The target is the SCP2 sterol-binding domain-containing protein from Archaeoglobus: MQVEYSRDELGFATILGKILEEKLRDGKKEEIARRINGSVTVECRDLKMSATITFKGDRVVVENGSGGKYLISADLQTLNGLTFGKIGLLGTVKLVIKGRLKIKGMTFAMKFRKLLG

The starting nanobody, numbered sequentially along its chain, is: QVQLQESGGGLVQAGGSLRLSCAASGRTSSIFAMGWFRQAPGKEREFVAAILWSSGSTNYADSVKGRFTISRDNAKNTVYLQMNSLKPEDTAVYYCAAVLNTDRPRNSLYWGQGTQVTVSS

Predicted complex (target, then binder):
């Protein structure tokens, strides 16, 4: 699956774009991404950076900045745990209740989690 | 949207017990999980316990494991926190939390107004 992001800049969209490009080499994850609709802003609070991921069906676009329909907002440690760690449903709920993770659009977030993990 | 109403807080001596309740109303069919967090003056919000609504699976903060038990009554849309062997360090305002599973781009976390728990030595 094609992941479109700036490859000439150092920025949050480049980081997320590279992560998604690697994850989407897996055919099961590619199928998940094809069924996701909408856009999500991923906000890293402690780095004060954000990027918006837009799912277009046959491709994914990642751009710096906010404005996505949905929101996942956390510090870097939490985002790394969601991306590379084995955080399950209870772990996600714990982070939300703890205030370490803010989610606007939980159904979308749960689909997105399957893509990353 | 849901509304959450806590009850059962109060003053108790160390070693004592309290049982908190939190009733949910409104769009309760969207409840994915419920739980508790607490906040003492001058401190950050602290996770206490959570329960997944359908499966009943639970998670506890290390500081309360073995002393607190979270449970639910799906028919009454109510979550409970049984607090045993209370310590002065458990003194806080306890907030009920609900995590909703919805397709809409809305906040997933809702909480109540809180109930004070004070544990005296």
């Amino acid at each position: 699956m094609q992941v479109e992001y700036s490859r000439d800049e150092l920025g949050f969209a480049t980081i997320l774009g590279k992560i998604l490009e690697e994850k989407l080499r897996d055919g099961k994850k590619e199928e998940i991404a094809r069924r996701i609709n909408g856009s999500v802003t991923v906000e890293c609070r402690d780095l004060k950076m954000s990027a918006t991921i837009t799912f277009k069906g046959d491709r994914v676009v990642v751009e710096n900045g906010s404005g996505g329909k949905y929101l996942i907002s956390a510090d870097l440690q939490t985002l790394n745990g969601l991306t590379f760690g084995k955080i399950g449903l209870l772990g996600t709920v714990k982070l939300v209740i703890k205030g370490r993770l803010k989610i606007k659009g939980m159904t979308f977030a749960m689909k997105f989690r399957k893509l990353l993990g | 949207q849901v509304q959450l109403q806590e009850s059962g807080g109060g003053l108790v001596q160390a070693g004592g017990s309290l049982r908190l309740s939190c009733a949910a109303s409104g769009r309760t069919s969207s409840i994915f999980a419920m739980g508790w967090f607490r906040q003492a003056p001058g401190k950050e919000r602290e996770f206490v316990a959570a329960i997944l609504w359908s499966s009943g699976s639970t998670n506890y903060a290390d500081s309360v494991k073995g002393r607190f038990t979270i449970s639910r009554d799906n028919a009454k849309n109510t979550v409970y926190l049984q607090m045993n062997s209370l310590k002065p360090e458990d003194t806080a305002v306890y907030y009920c939390a609900a995590v909703l599973n919805t397709d809409r781009p809305r906040n997933s976390l809702y909480w109540g107004q809180g109930t004070q728990v004070t544990v005296s030595s």

Every structure and every shift in binding here is computed, not measured.

## Position 52

The binder's Leu52, in CDR2, rests against target Leu90. Does p.Leu52Thr give the target a stronger partner than the starting design? No, a far weaker one is predicted. No reliable pose emerges, perhaps because threonine is too short and polar for this hydrophobic patch.

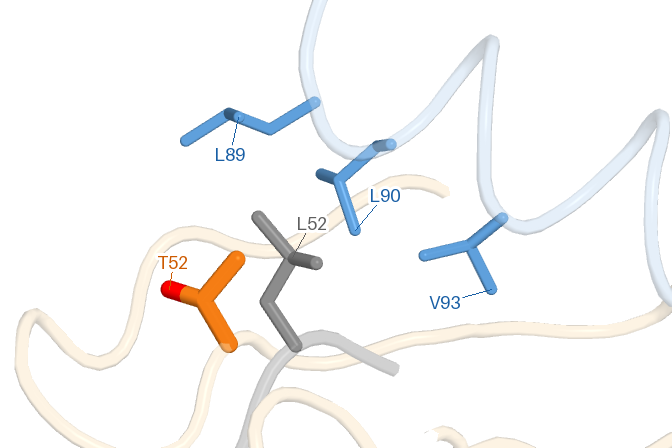
The change p.Leu52Thr beside target Leu89, Leu90 and Val93, with the old side chain gray, the new one orange and the target's residues blue. Each close-up shows one of several predicted models, with close polar atoms joined by dashes; the discussion ignores those that don't recur across predictions.

## Position 103

In CDR3, binder Asp103 touches target Thr107, and its backbone hydrogen-bonds to target Tyr70. Does p.Asp103Glu make the binder stick better? Yes, predicted binding improves, making this the best design so far. Glutamate keeps the same charge and contacts, so they leave the gain unexplained.

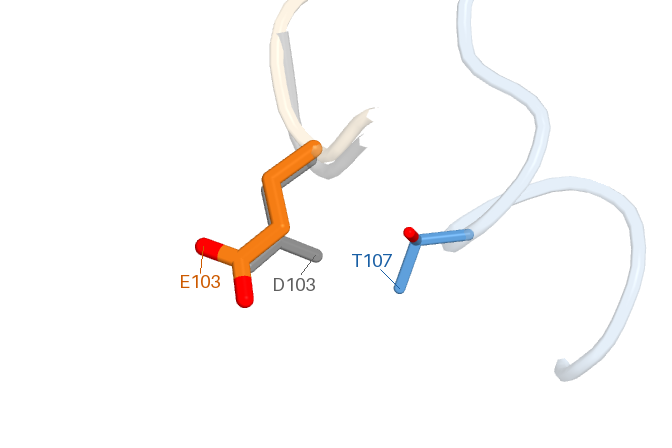
The change p.Asp103Glu beside target Thr107.

## Position 102

Binder Thr102 hydrogen-bonds through its backbone to target Thr107. Which way does p.Thr102Lys shift affinity? Sharply downward, the prediction says. The complex has no dependable pose; a long, charged side chain may fit poorly where the two backbones meet.

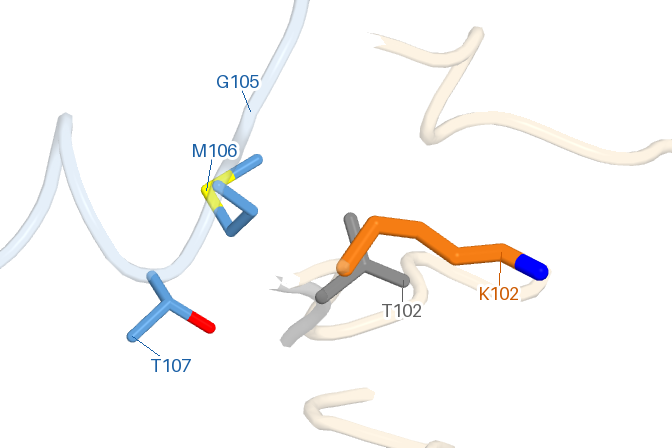
The change p.Thr102Lys near target Gly105, Met106 and Thr107.

## Position 105

Pro105, in the binder's CDR3, lies against target Lys69 and Tyr70. Is it true that p.Pro105Thr would impair recognition? True, and severely so in the prediction. The binder's placement becomes uncertain, possibly because proline's ring helps hold the loop in shape.

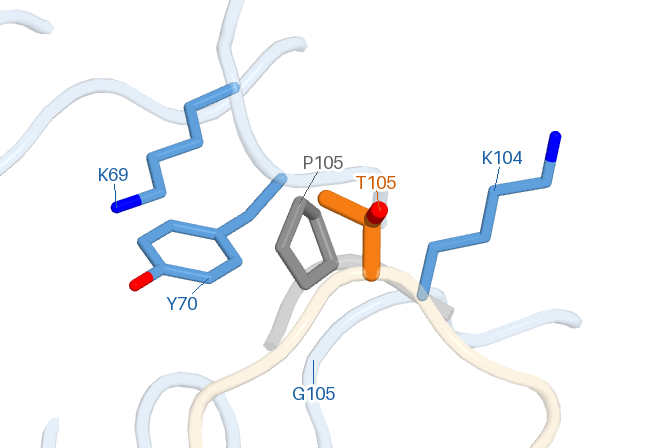
The change p.Pro105Thr near target Lys69, Tyr70, Lys104 and Gly105.

## Position 52 again

Binder Leu52 still meets target Leu90. Is the interaction likely to be reinforced by p.Leu52Val? No, it is expected to be badly undermined, with no trustworthy pose. Valine is hydrophobic but, like threonine, short and branched near the backbone, suggesting that leucine's reach and shape matter.

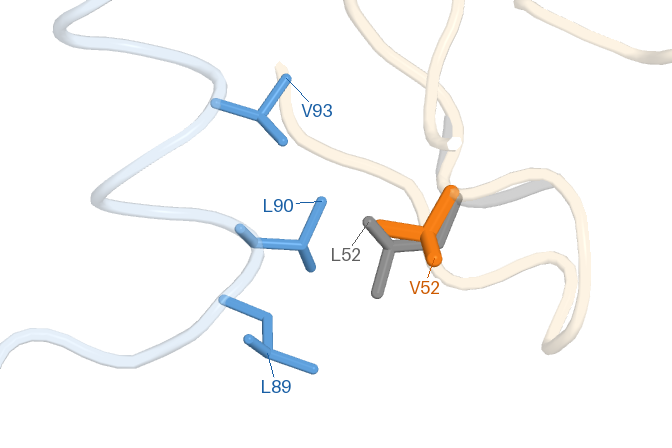
The change p.Leu52Val, laid onto the earlier design's pose, with target Leu89, Leu90 and Val93.

## Position 99

The binder's Val99, in CDR3, contacts target Ile97. Is binding diminished in the p.Val99Ile variant? No, predicted binding is about the same, and valine stays. Isoleucine meets target Val93, Val96 and Met106 instead, while binder Leu52 picks up target Leu89. One set of hydrophobic contacts seems to substitute for another.

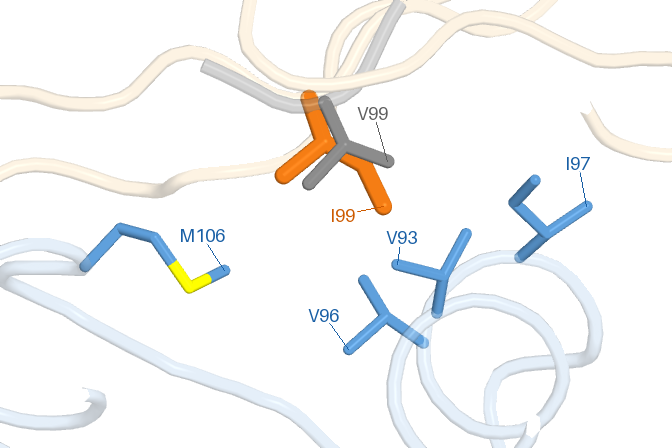
The change p.Val99Ile among target Val93, Val96, Ile97 and Met106.

## Position 108

Binder Ser108, in CDR3, hydrogen-bonds to the backbone of target Ile103 through both its backbone and its hydroxyl, and touches target Met106. Does p.Ser108Glu make a stronger partner than the best design so far? No, a much weaker one is predicted. No convincing pose remains; glutamate probably crowds the site and cannot donate the hydroxyl's hydrogen bond.

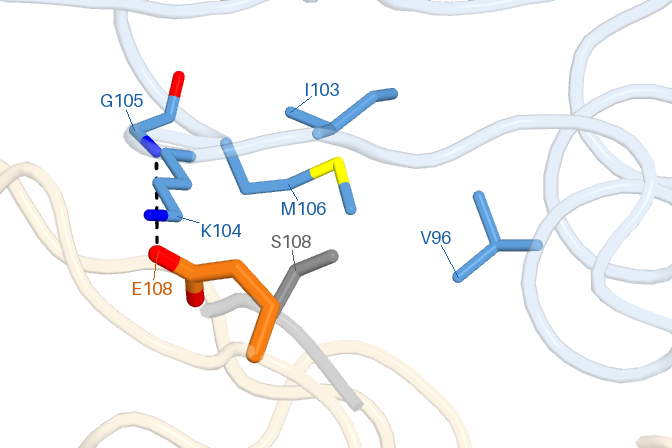
The change p.Ser108Glu near target Ile103, Lys104 and Met106.

## Position 109

Leu109, in the binder's CDR3, nestles against target Val96 and Ile97. Does p.Leu109Val help the binder stick? No, modelled binding is far worse. Valine keeps both contacts, but the framework's grip changes: binder Arg45 loses its hydrogen bond to target Ile97's backbone and its contact with target Lys98, and binder Phe47 leaves Ile97. Binder Phe37, Leu52 and Trp111 gain contacts, apparently without compensating. The shorter side chain may seat the binder differently.

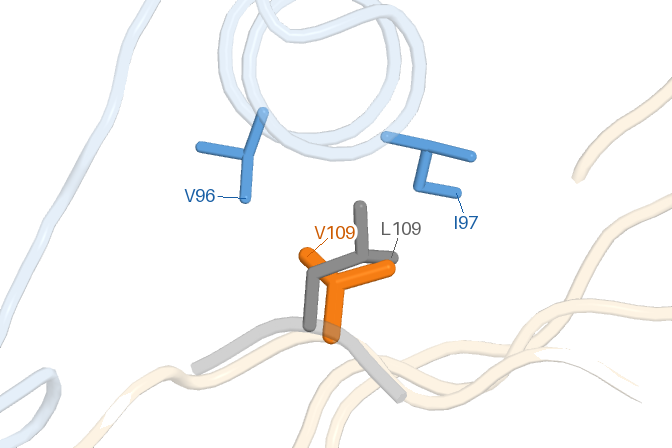
The change p.Leu109Val beside target Val96 and Ile97.

## Positions 52 and 102

Binder Leu52 contacts target Leu90, and Thr102's backbone pairs with target Thr107. Where does p.Leu52Tyr/p.Thr102Tyr send affinity? Steeply down, by prediction, with no reliable pose. Either aromatic ring could be too bulky, but their effects cannot be separated.

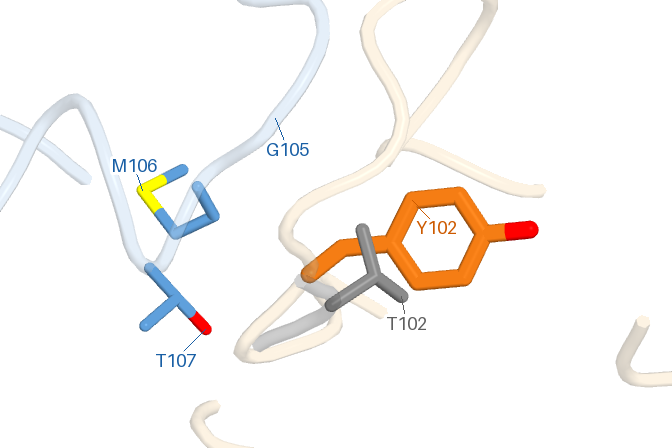
The change p.Thr102Tyr, laid onto the earlier design's pose, with target Gly105, Met106 and Thr107.

## Positions 101 and 104

In the binder's CDR3, Asn101 hydrogen-bonds to the backbone and side chain of target Thr107, while Arg104 only grazes target Tyr70 and Gly105. Would p.Asn101Arg/p.Arg104Gly impair recognition? No, predicted recognition improves, and both changes join Glu103 in the best design so far.

Arg101 gives up those hydrogen bonds and lies against target Met110, while Gly104 remains peripheral. Binder Thr102 gains a hydrogen bond to target Met106's backbone, and binder Glu103 loses its bond to Tyr70. Arginine's long stem may suit methionine, and glycine may let the loop settle, but neither can be credited alone.

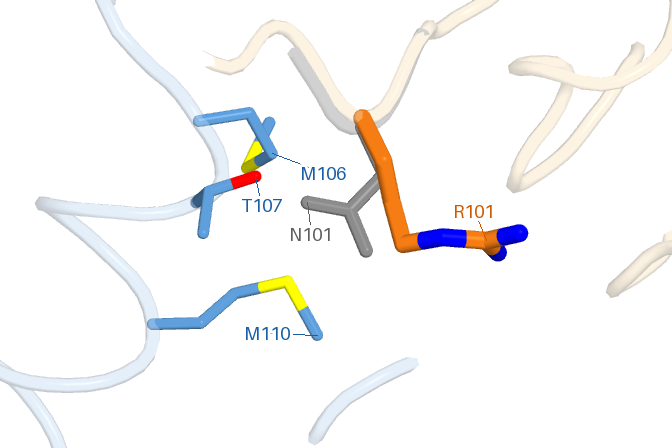
The change p.Asn101Arg near target Met106, Thr107 and Met110.

## Position 58

Binder Thr58, in CDR2, just brushes target Leu90. Is p.Thr58Ile likely to reinforce the interaction? No, it is predicted to weaken it greatly. Isoleucine makes no lasting target contact. Binder Glu103 gains a hydrogen bond to target Thr107, while binder Arg45 loses its bond to target Ile97's backbone, hinting at an indirect effect on how the binder sits.

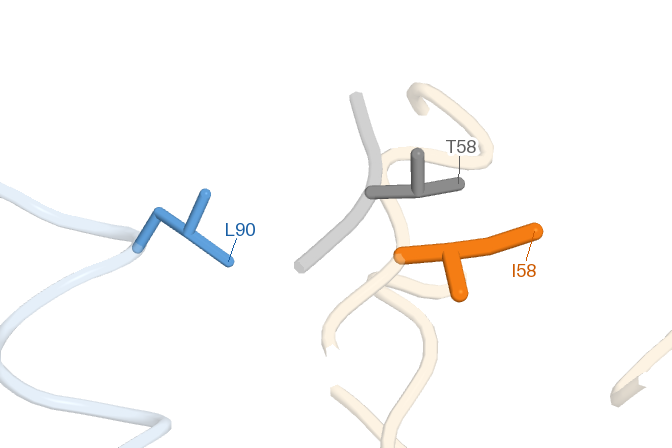
The change p.Thr58Ile near target Leu90.

## Positions 32 and 105

Phe32, in the binder's CDR1, contacts target Leu89, Val93 and Met110, and Pro105 meets target Lys69 and Tyr70. Is binding diminished with p.Phe32Trp/p.Pro105Val? Yes, heavily, in the model, and the pose is unresolved. Losing proline was already costly with threonine, so tryptophan's own effect remains unknown.

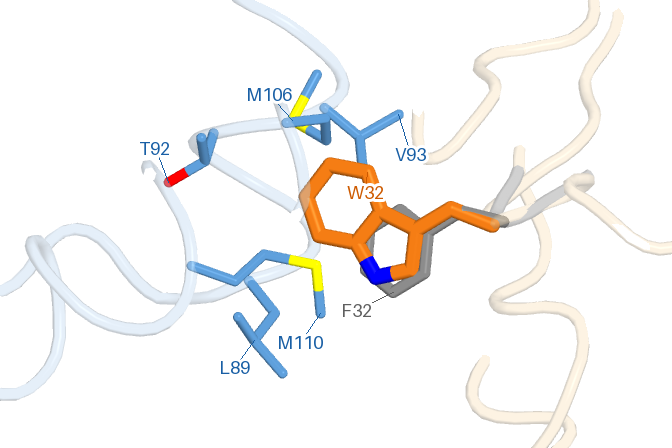
The change p.Phe32Trp among target Leu89, Thr92, Val93, Met106 and Met110.

## Position 33

Binder Ala33, in CDR1, sits against target Val93. Does p.Ala33Gly give the target a stronger partner? Yes, a stronger one is predicted, and it becomes the best design so far. Glycine hardly reaches Val93, and binder Arg45 loses contact with target Lys98, but binder Asn59 now touches and hydrogen-bonds to target Lys94. Removing the methyl group may let the target's helix settle more favorably.

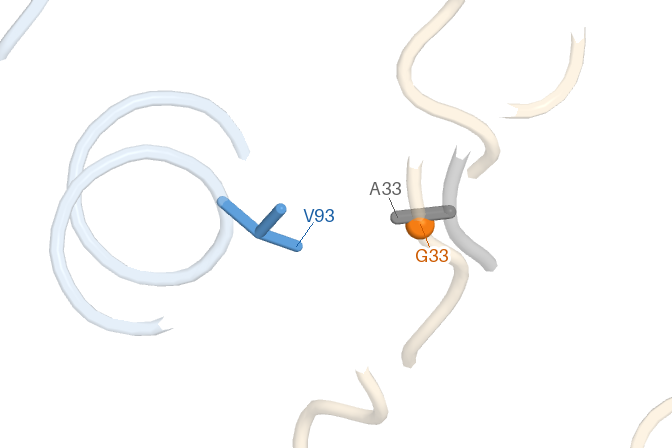
The change p.Ala33Gly beside target Val93.

## Position 33 again

The binder's Gly33 now only skims target Val93. Does p.Gly33Pro make the binder stick better? No, computed binding is far worse, with no credible pose. Proline adds bulk and restricts the backbone where the smallest residue seems to fit best.

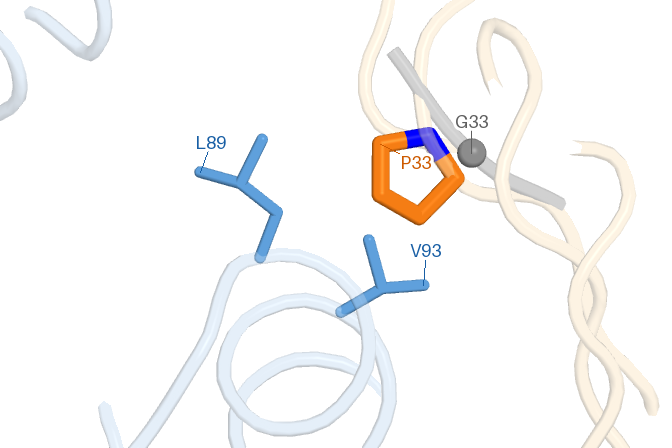
The change p.Gly33Pro, laid onto the earlier design's pose, with target Leu89 and Val93.

## Position 105 again

Binder Pro105 still rests on target Lys69 and Tyr70. In which direction does p.Pro105Asp move affinity? Downward; predicted affinity drops. Aspartate keeps both contacts, but binder Phe32 loses target Met110. A negative charge near lysine apparently cannot replace the shape that proline gives the loop.

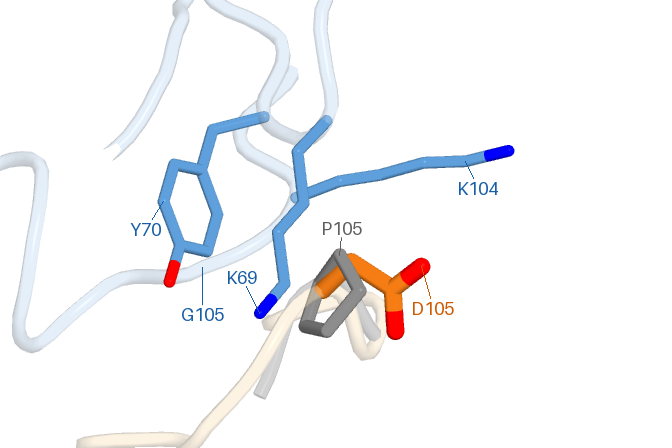
The change p.Pro105Asp near target Lys69, Tyr70, Lys104 and Gly105.

## Position 35

Gly35, in the binder's CDR1, makes only marginal contact with target Ile97. Would p.Gly35Phe impair recognition? Yes, drastically, according to the prediction. No settled pose is found; the ring probably fills space that Ile97 needs.

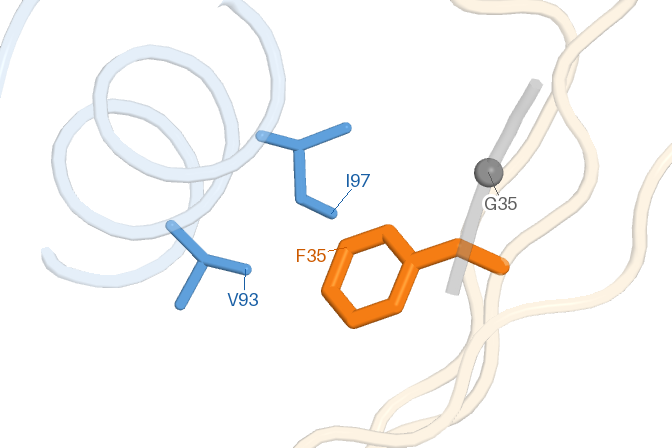
The change p.Gly35Phe near target Val93 and Ile97.

## Position 100

Binder Leu100, in CDR3, scarcely touches target Met106. Is the interaction reinforced by p.Leu100Phe? No, it is predicted to stay much as it is, and leucine is kept. Phenylalanine is equally peripheral, which may explain the tolerance. Binder Phe32 gains target Thr92, while binder Phe37 and Val99 lose target Ile97 and binder Arg101 loses target Met110.

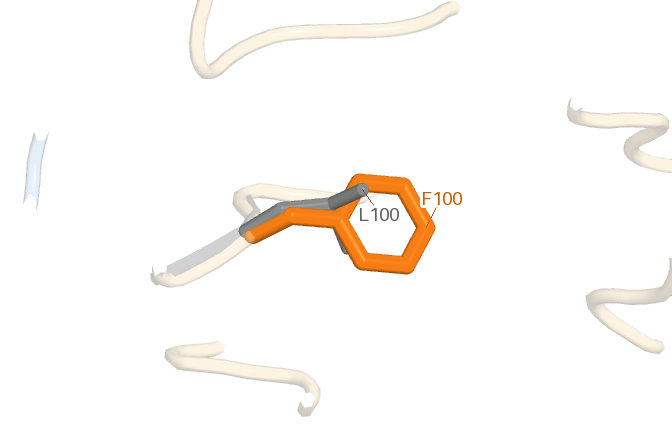
The change p.Leu100Phe, with no target residue close enough to be drawn.

## What this target wants

The best design overall carries p.Ala33Gly/p.Asn101Arg/p.Asp103Glu/p.Arg104Gly and is predicted to bind far better than the start, with a confidently modelled interface.

Its sequence is: QVQLQESGGGLVQAGGSLRLSCAASGRTSSIFGMGWFRQAPGKEREFVAAILWSSGSTNYADSVKGRFTISRDNAKNTVYLQMNSLKPEDTAVYYCAAVLRTEGPRNSLYWGQGTQVTVSS

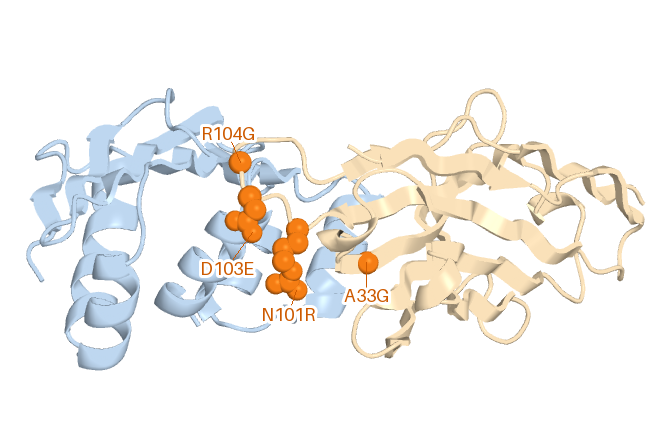
The whole final complex, with the target pale blue, the binder pale orange and side chains that differ from the start as orange spheres.

The predictions favor a hydrophobic cradle for the target's helical Leu89, Val93, Val96 and Ile97, built from binder Phe32, Phe37, Phe47, Leu52, Ala97, Val99 and Leu109. Leucine is preferred at 52 and 109, valine or isoleucine serves at 99, and glycine appears to leave useful room at 33 and 35. Binder Arg45 and Asn59 add hydrogen bonds to target Ile97's backbone and Lys94.

They also favor a CDR3 that pairs its backbone with the target's, through binder Thr102, Arg106 and Ser108 along target Ile103 to Thr107. That means keeping small hydroxyl side chains at binder positions 102 and 108 and proline at 105, with glutamate at 103 and the Arg101/Gly104 pair.

The predictions argue against shortening the two leucines, replacing Pro105 or CDR2's Thr58, and adding bulk at 33, 35, 102 or 108.